The target was DNA recombination-mediator protein A, or possibly one domain of it. Its binding site was a largely hydrophobic surface of helices and neighboring strands, bordered by polar residues and the end of the chain.

Target sequence: MSQSIDLINNIDTLAQELATIQQTGSKRIAMLGSRHVPITHQNLIEMMTYALVLAGNRIITSGATGINSAAIKGAMRADPNALTVILPQSLERQPLESRQQLEQVMHLVENPSNDGLSLAEASYLCNKEIISRCQQLICFAYHDSRTLLQTCRDAEEQRKVVTLFYFD

Starting minibinder, 81 residues: MSEEDRELLSEFLEALAALANAFLGPKHGKRGGRPRFSKKDYYDALRRLVEVYKKAKESGNEDIATAARKILESFLSYFEQ

This is the structural model for those sequences.
């Protein structure tokens, strides 16, 4: 009978937010998302991030594989100076393949004082730091991505503009 | 950045958002939602990307043209064609 009003509002909201970002420029946008994401989706995030940086925005993300890695690729393709990557722990705690990409990041922020924490605890603290530095958060998550969903709730509570996109 | 380039970036971002909607499913997962994938919405998004590609080539914006072409190549084989 009727489509979900939430689905229609979500589509309009995403397009509207992206158009607003392009028009205003110079915003600090956090890009966060899941690690286990199909390559087609990663390509989409890479190009979206690339376009956002070309439009004059700055990107803040973390160093995980998947969405974060795709955002790094897109931002560095446009302007490495516009990218900041904040790690939950030290760079040496990252897997080898991630370290190769991260060693090329101009503005890398490590958190070695958190090397003694679990990765989950360190990642949550890292996400709090990331959202504190942004005006907008764009997040790509599965419905069971508890840490990412909590980060989105924290960002909303801090009055950030949050766009949450679910993988099904 | 020229006004033409700014408009092109806006169109590119809008086309990417449409493609994300077609592939990533609904933003909020409510019960009883519509199907996750719409073939019509997918091809509509790709058509918008083709127009971005054409405009980028016509205006000499090779950066956007290359980006649009790469995403088109990545997604055109989704249905094996």
């Amino acid at each position: 009978m009727s489509q979900s009003i939430d689905l229609i509002n979500n589509i309009d909201t995403l397009a509207q937010e992206l158009a607003t970002i392009q028009q205003t420029g110079s915003k600090r946008i956090a890009m966060l998302g899941s690690r286990h994401v199909p390559i087609t989706h990663q390509n989409l995030i890479e190009m979206m991030t690339y376009a956002l940086v070309l439009a004059g925005n700055r990107i803040i993300t973390s160093g995980a594989t998947g969405i974060n890695s795709a955002a790094i690729k897109g931002a560095m393709r446009a302007d490495p100076n516009a990218l900041t990557v904040i790690l939950p722990q030290s760079l040496e705690r990252q897997p080898l393949e991630s370290r190769q990409q991260l060693e090329q990041v101009m503005h890398l922020v490590e958190n070695p004082s958190n090397d003694g924490l679990s990765l989950a605890e360190a990642s949550y603290l890292c996400n709090k730091e990331i959202i504190s530095r942004c005006q907008q958060l764009i997040c790509f998550a599965y419905h069971d991505s508890r840490t990412l969903l909590q980060t989105c709730r924290d960002a909303e509570e801090q009055r950030k503009v949050v766009t949450l996109f679910y993988f099904d | 950045m020229s006004e033409e380039d700014r408009e092109l970036l806006s169109e590119f971002l809008e086309a990417l958002a449409a493609l994300a909607n077609a592939f990533l499913g609904p933003k909020h997962g409510k019960r009883g939602g519509r199907p996750r994938f719409s073939k019509k919405d997918y091809y509509d998004a790709l058509r918008r990307l083709v127009e971005v590609y054409k405009k980028a080539k016509e205006s000499g914006n090779e950066d956007i043209a290359t980006a649009a072409r790469k995403i088109l190549e990545s997604f055109l084989s989704y249905f094996e064609q």

The binder's first helix lay across target L14, L44, M48, A51 and L52, the loop after it approached target F165 and F167, and its third helix covered target T40, N43, M47 and Y50. All structures and binding outcomes here came from computational prediction, and none was measured. Each design was made by changing binder residues in the incumbent, the best design up to that point, and was compared with it.

The first design, G25K/K27R, was predicted to stabilize the complex greatly. Both loop positions had only grazed the target. Now K25 formed a salt bridge with target D168 and a main-chain hydrogen bond with Y166, while R27 did the same with target E156 and L164, respectively. Between them, binder P26 settled against target F165. Backbone pairing flanked by complementary charges probably anchored the loop, though neither change could be credited alone. Both were carried forward.

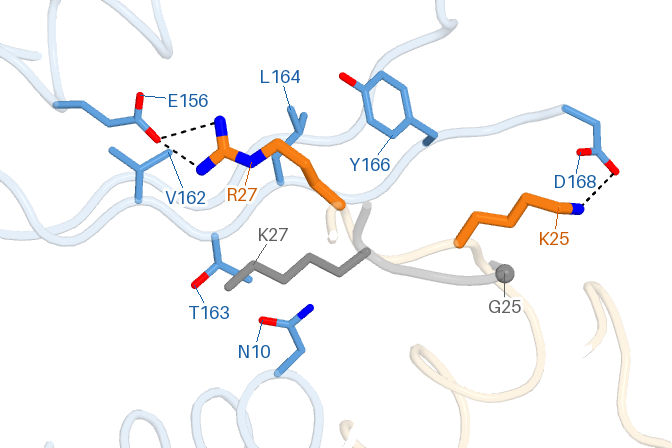
G25K and K27R near target E156, L164, Y166 and D168, with old side chains in gray, new ones in orange and target residues in blue. Each close-up shows one of several predicted models, with close polar atoms joined by dashes; the text follows the consensus of the predictions, so the two can differ.

L9V/L24F/A67I was computed to be strongly unfavorable. V9 kept target L54 and A55 but lost A51. F24 added target H41 and L44 to the leucine's aromatic partners, and I67 reached beyond target Y50 to M47 and R77. Nearby, binder K70 lost its salt bridge with target E46, although it also escaped the like charge of R77. The bulkier I67 may have disturbed the third helix, but the contacts did not establish a cause.

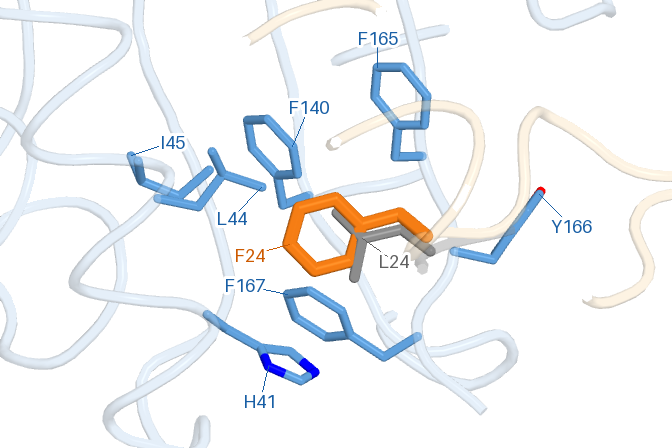
L24F among target H41, L44, F140, F165 and F167.

With L13M/R27A, the prediction was a less stable complex. M13 traded target L52 for L18. A27 preserved the backbone bond to target L164 but could not pair with E156, and binder K25 lost its salt bridge too. Weaker charge pairing along the loop was a plausible cost, although the methionine may have contributed.

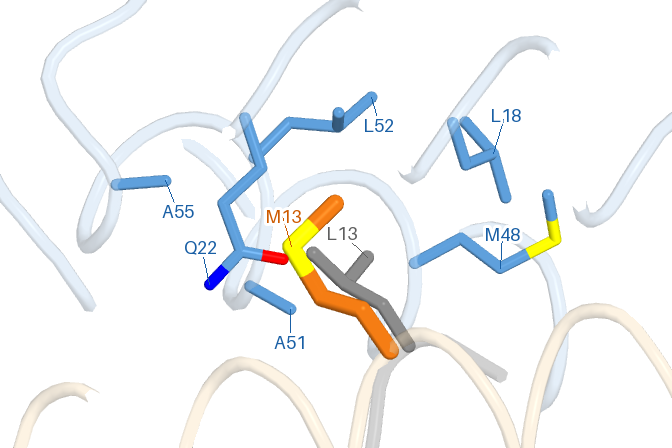
L13M beside target L18, Q22, A51 and L52.

L9A/K25P/S74T was predicted to destabilize the complex severely. The binder could not be placed reliably, so only the old contacts offered clues. Alanine would cover less of target A51, L54 and A55 than L9 had. Proline, lacking both a charge and an amide hydrogen, could undo the pairing of K25 with target D168 and Y166. Threonine retained the hydroxyl with which S74 had bonded to target N43.

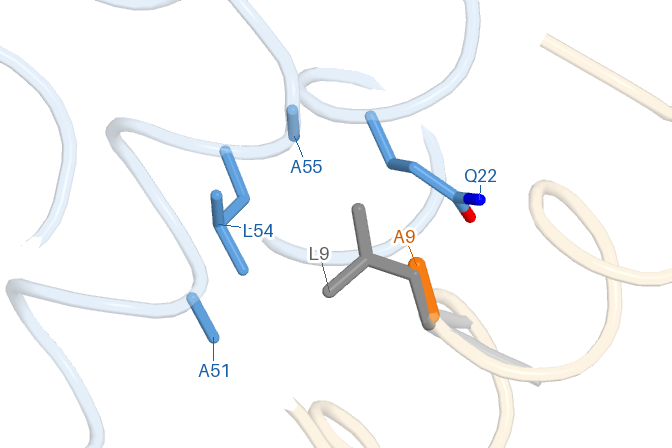
L9A laid onto the incumbent's pose, near target A51, L54 and A55.

For L9M/R27E, the computed effect was highly unfavorable, and the binding arrangement was again uncertain. Methionine kept position 9 hydrophobic but made it more flexible. Glutamate put a negative charge where R27 had paired with target E156, so repulsion was a reasonable, unconfirmed explanation.

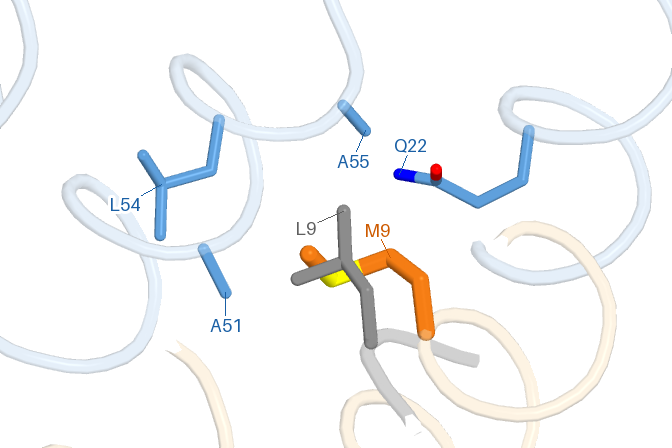
L9M near target A51, L54 and A55.

The design L16V/F23L/L24F was computed to be unfavorable. The shorter V16 lost target M47, L23 lost target T40, and F24 gained target H41. The whole binder shifted, making new contacts with target M47 and Y50 while K25 lost both its backbone bond and its salt bridge. Trimming the first helix's side chains may have reseated the binder at the loop's expense.

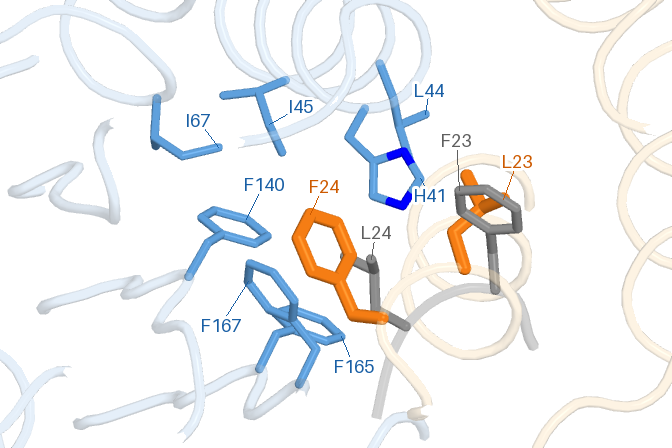
F23L and L24F near target H41, L44, F140, F165 and F167.

A large predicted destabilization followed A17K/R27K/S74T. A17 had touched target L14 and L18, whereas K17 touched only L18 and brought a charge to a nonpolar surface. K27 held the backbone bond but lost the salt bridge to target E156. T74 kept the hydrogen bond to target N43 and added contact with T40. The two lysines seemed the likelier liabilities.

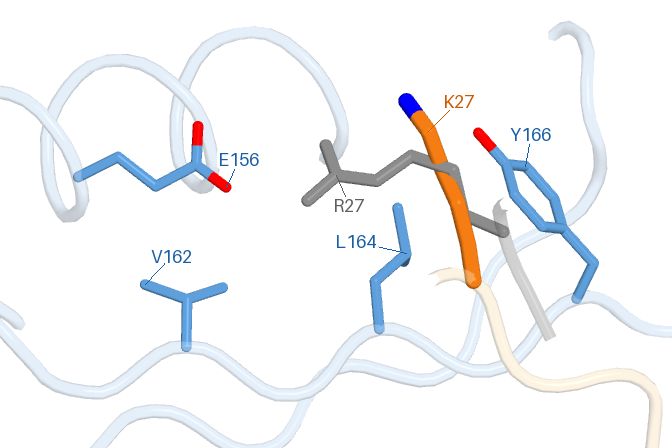
R27K beside target E156, L164 and Y166.

L19G/I71S proved very unfavorable in the computation, which gave no dependable placement. L19 had only brushed target L44, but glycine tends to weaken a helix. I71 had rested against target N43 and M47, a surface that a small, polar serine would cover poorly. Either the fold or the interface could have suffered.

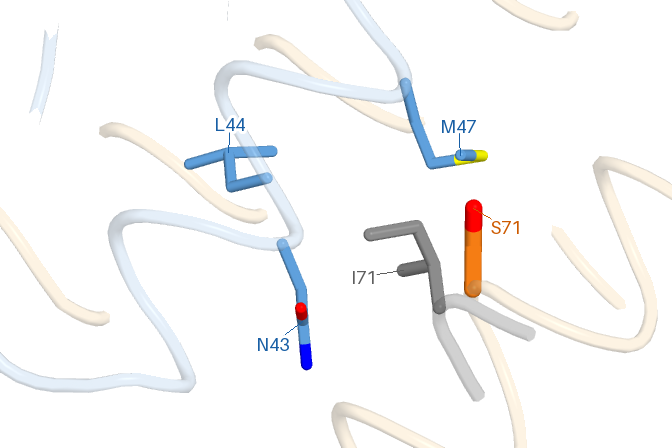
I71S near target N43, L44 and M47.

F12W/D63Y was predicted to leave the complex far less stable, with the binder's position unresolved. F12 had sat against target A51, and D63 had been at the fringe of target Y50. Two larger rings might have crowded this region, though there were no trustworthy new contacts to show it.

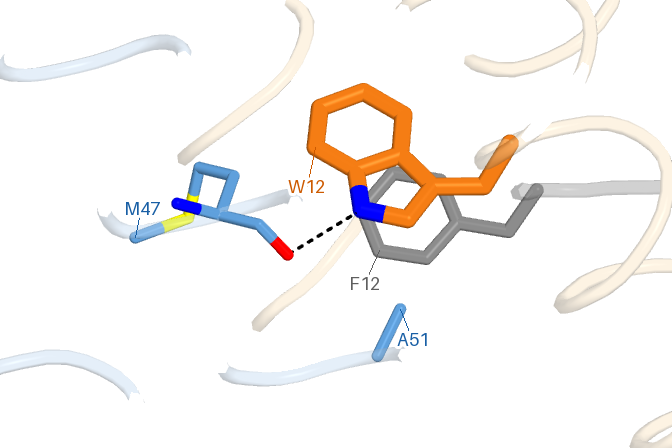
F12W next to target M47 and A51.

Next came L9W/S10Y/P26I, computed to be markedly unfavorable. This model was also too uncertain to read. Large aromatics replaced L9, which had covered target A51, L54 and A55, and S10, which had touched target Q22. Isoleucine removed the rigid proline beside target F165. Crowding and a looser loop were both possible causes.

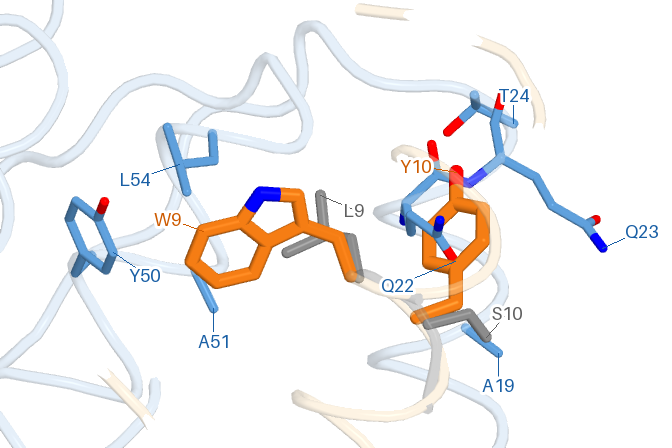
L9W and S10Y laid onto the incumbent's pose, near target Q22, A51 and L54.

A17F/L24F/G29P was predicted to stabilize the complex. Where alanine had met target L14 and L18, F17 reached into a hydrophobic pocket formed by L18, I21, M48, L52 and I138. F24 added target H41 and L44 to F140, F165 and F167, and P29 touched target E156, which glycine had not steadily done. Fuller hydrophobic burial apparently outweighed the loss of the K25 salt bridge. L24F had also appeared in two unfavorable designs, so its own contribution remained unclear. All three changes entered the incumbent.

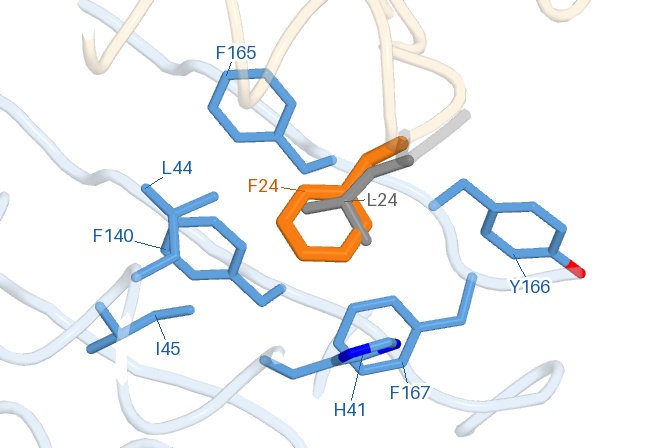
L24F surrounded by target H41, L44, F140, F165 and F167.

The computation found F17N/R34K sharply unfavorable. N17 gave up the pocket that phenylalanine had filled and merely skimmed target F165. R34 had made only marginal contact with target Y166, and K34 made none consistently. The emptied pocket was the more convincing explanation, in keeping with the poor prediction for the design carrying lysine at 17.

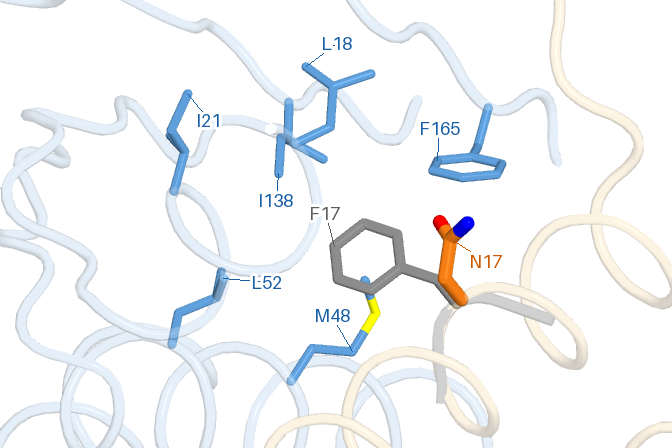
F17N at target L18, I21, M48, L52 and I138.

R27Y/D63K left predicted stability essentially unchanged. Y27 maintained the backbone bond to target L164 and leaned on that residue instead of Y166, while K63 stayed peripheral, near target Y50 and L54. In this incumbent R27 no longer formed a salt bridge with target E156, which may explain why losing its charge was tolerated. Neither change was kept.

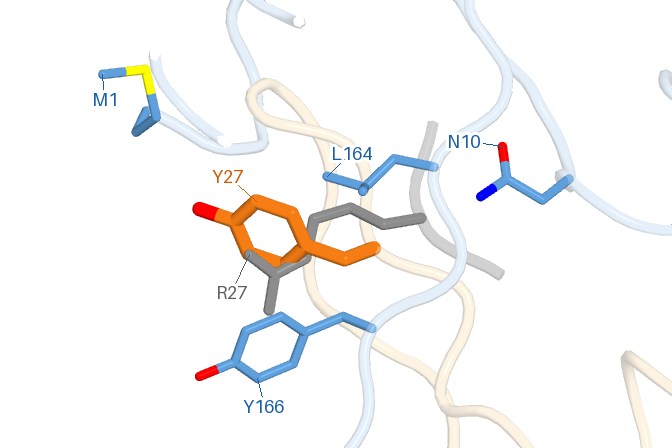
R27Y beside target L164 and Y166.

L9V/S74T was computed to be favorable. V9 released target A51 but held L54 and A55. T74 kept the hydrogen bond to target N43 and, with its extra methyl group, also met T40. Elsewhere, binder F12, I64 and K70 gained contact with target Y50, L54 and M47, respectively, suggesting that the helices sat more snugly. Both changes had appeared in strongly unfavorable combinations, a reminder that a combined result does not judge each member. The pair was carried forward.

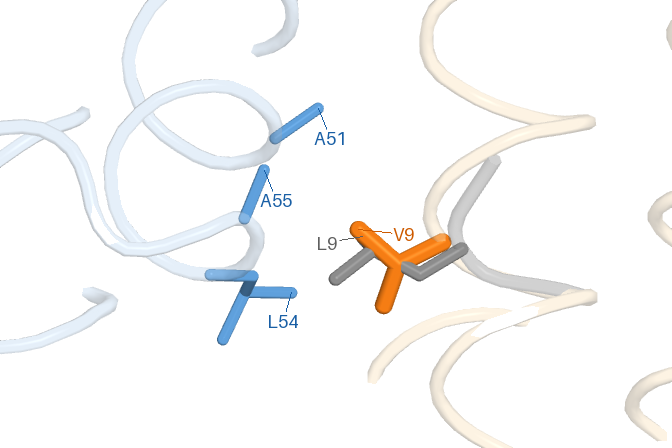
L9V near target A51, L54 and A55.

L16A/I71V was predicted to destabilize the complex. L16 had pressed against target M47 and M48, but A16 only grazed L44 and M48. V71 kept target M47 and exchanged N43 for L44. Some neighbors found new partners, while the contacts of binder F12 with target Y50 and binder I64 with target L54 disappeared. The smaller side chains probably left the center of the interface underfilled.

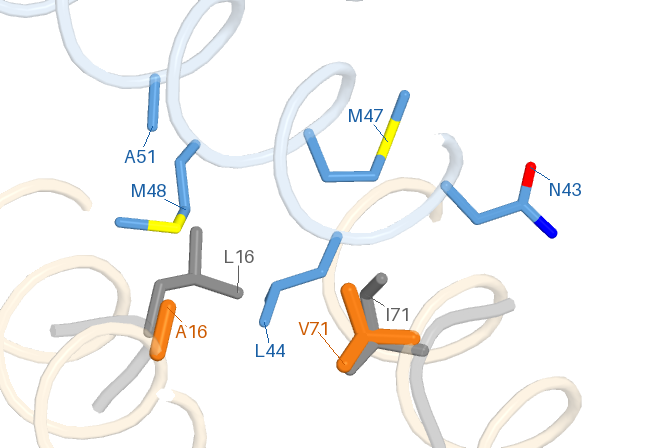
L16A and I71V near target N43, L44, M47 and M48.

The best design overall was therefore the one that introduced L9V/S74T, and in full it carried L9V/A17F/L24F/G25K/K27R/G29P/S74T. Its interface was modelled with confidence, and it was predicted to form a far more stable complex than the starting binder.

Final sequence: MSEEDRELVSEFLEALFALANAFFKPRHPKRGGRPRFSKKDYYDALRRLVEVYKKAKESGNEDIATAARKILETFLSYFEQ

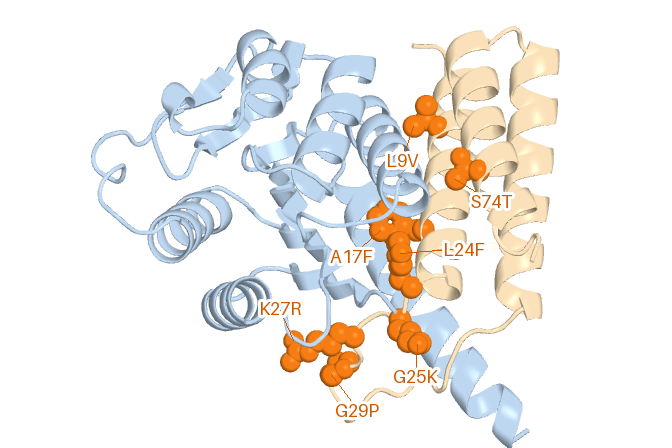
The final complex, with the target in pale blue, the binder in pale orange and side chains that differ from the start as orange spheres.

For this target, the predictions favored a well-filled hydrophobic center: a large nonpolar ring at binder position 17 toward target L18, M48 and I138, leucine at 16 against target M47 and M48, and isoleucine at 71 over target N43 and M47. Phenylalanine at 24 fitted among target F140, F165 and F167. At the edges, they favored a compact aliphatic residue at 9 beside target L54 and A55, and a hydroxyl-bearing residue at 74 for target N43, with valine and threonine the best pair tried.

In the loop, the preferred designs ran their backbone alongside target L164 and Y166, with lysine at 25 near target D168 and arginine at 27, where tyrosine was also tolerated in one combination. Although no change was tested alone, the predictions argued against polar or charged residues at 17, smaller side chains at 16 and 71, proline at 25, glutamate at 27, glycine at 19, and extra bulk at 9, 12 or 67.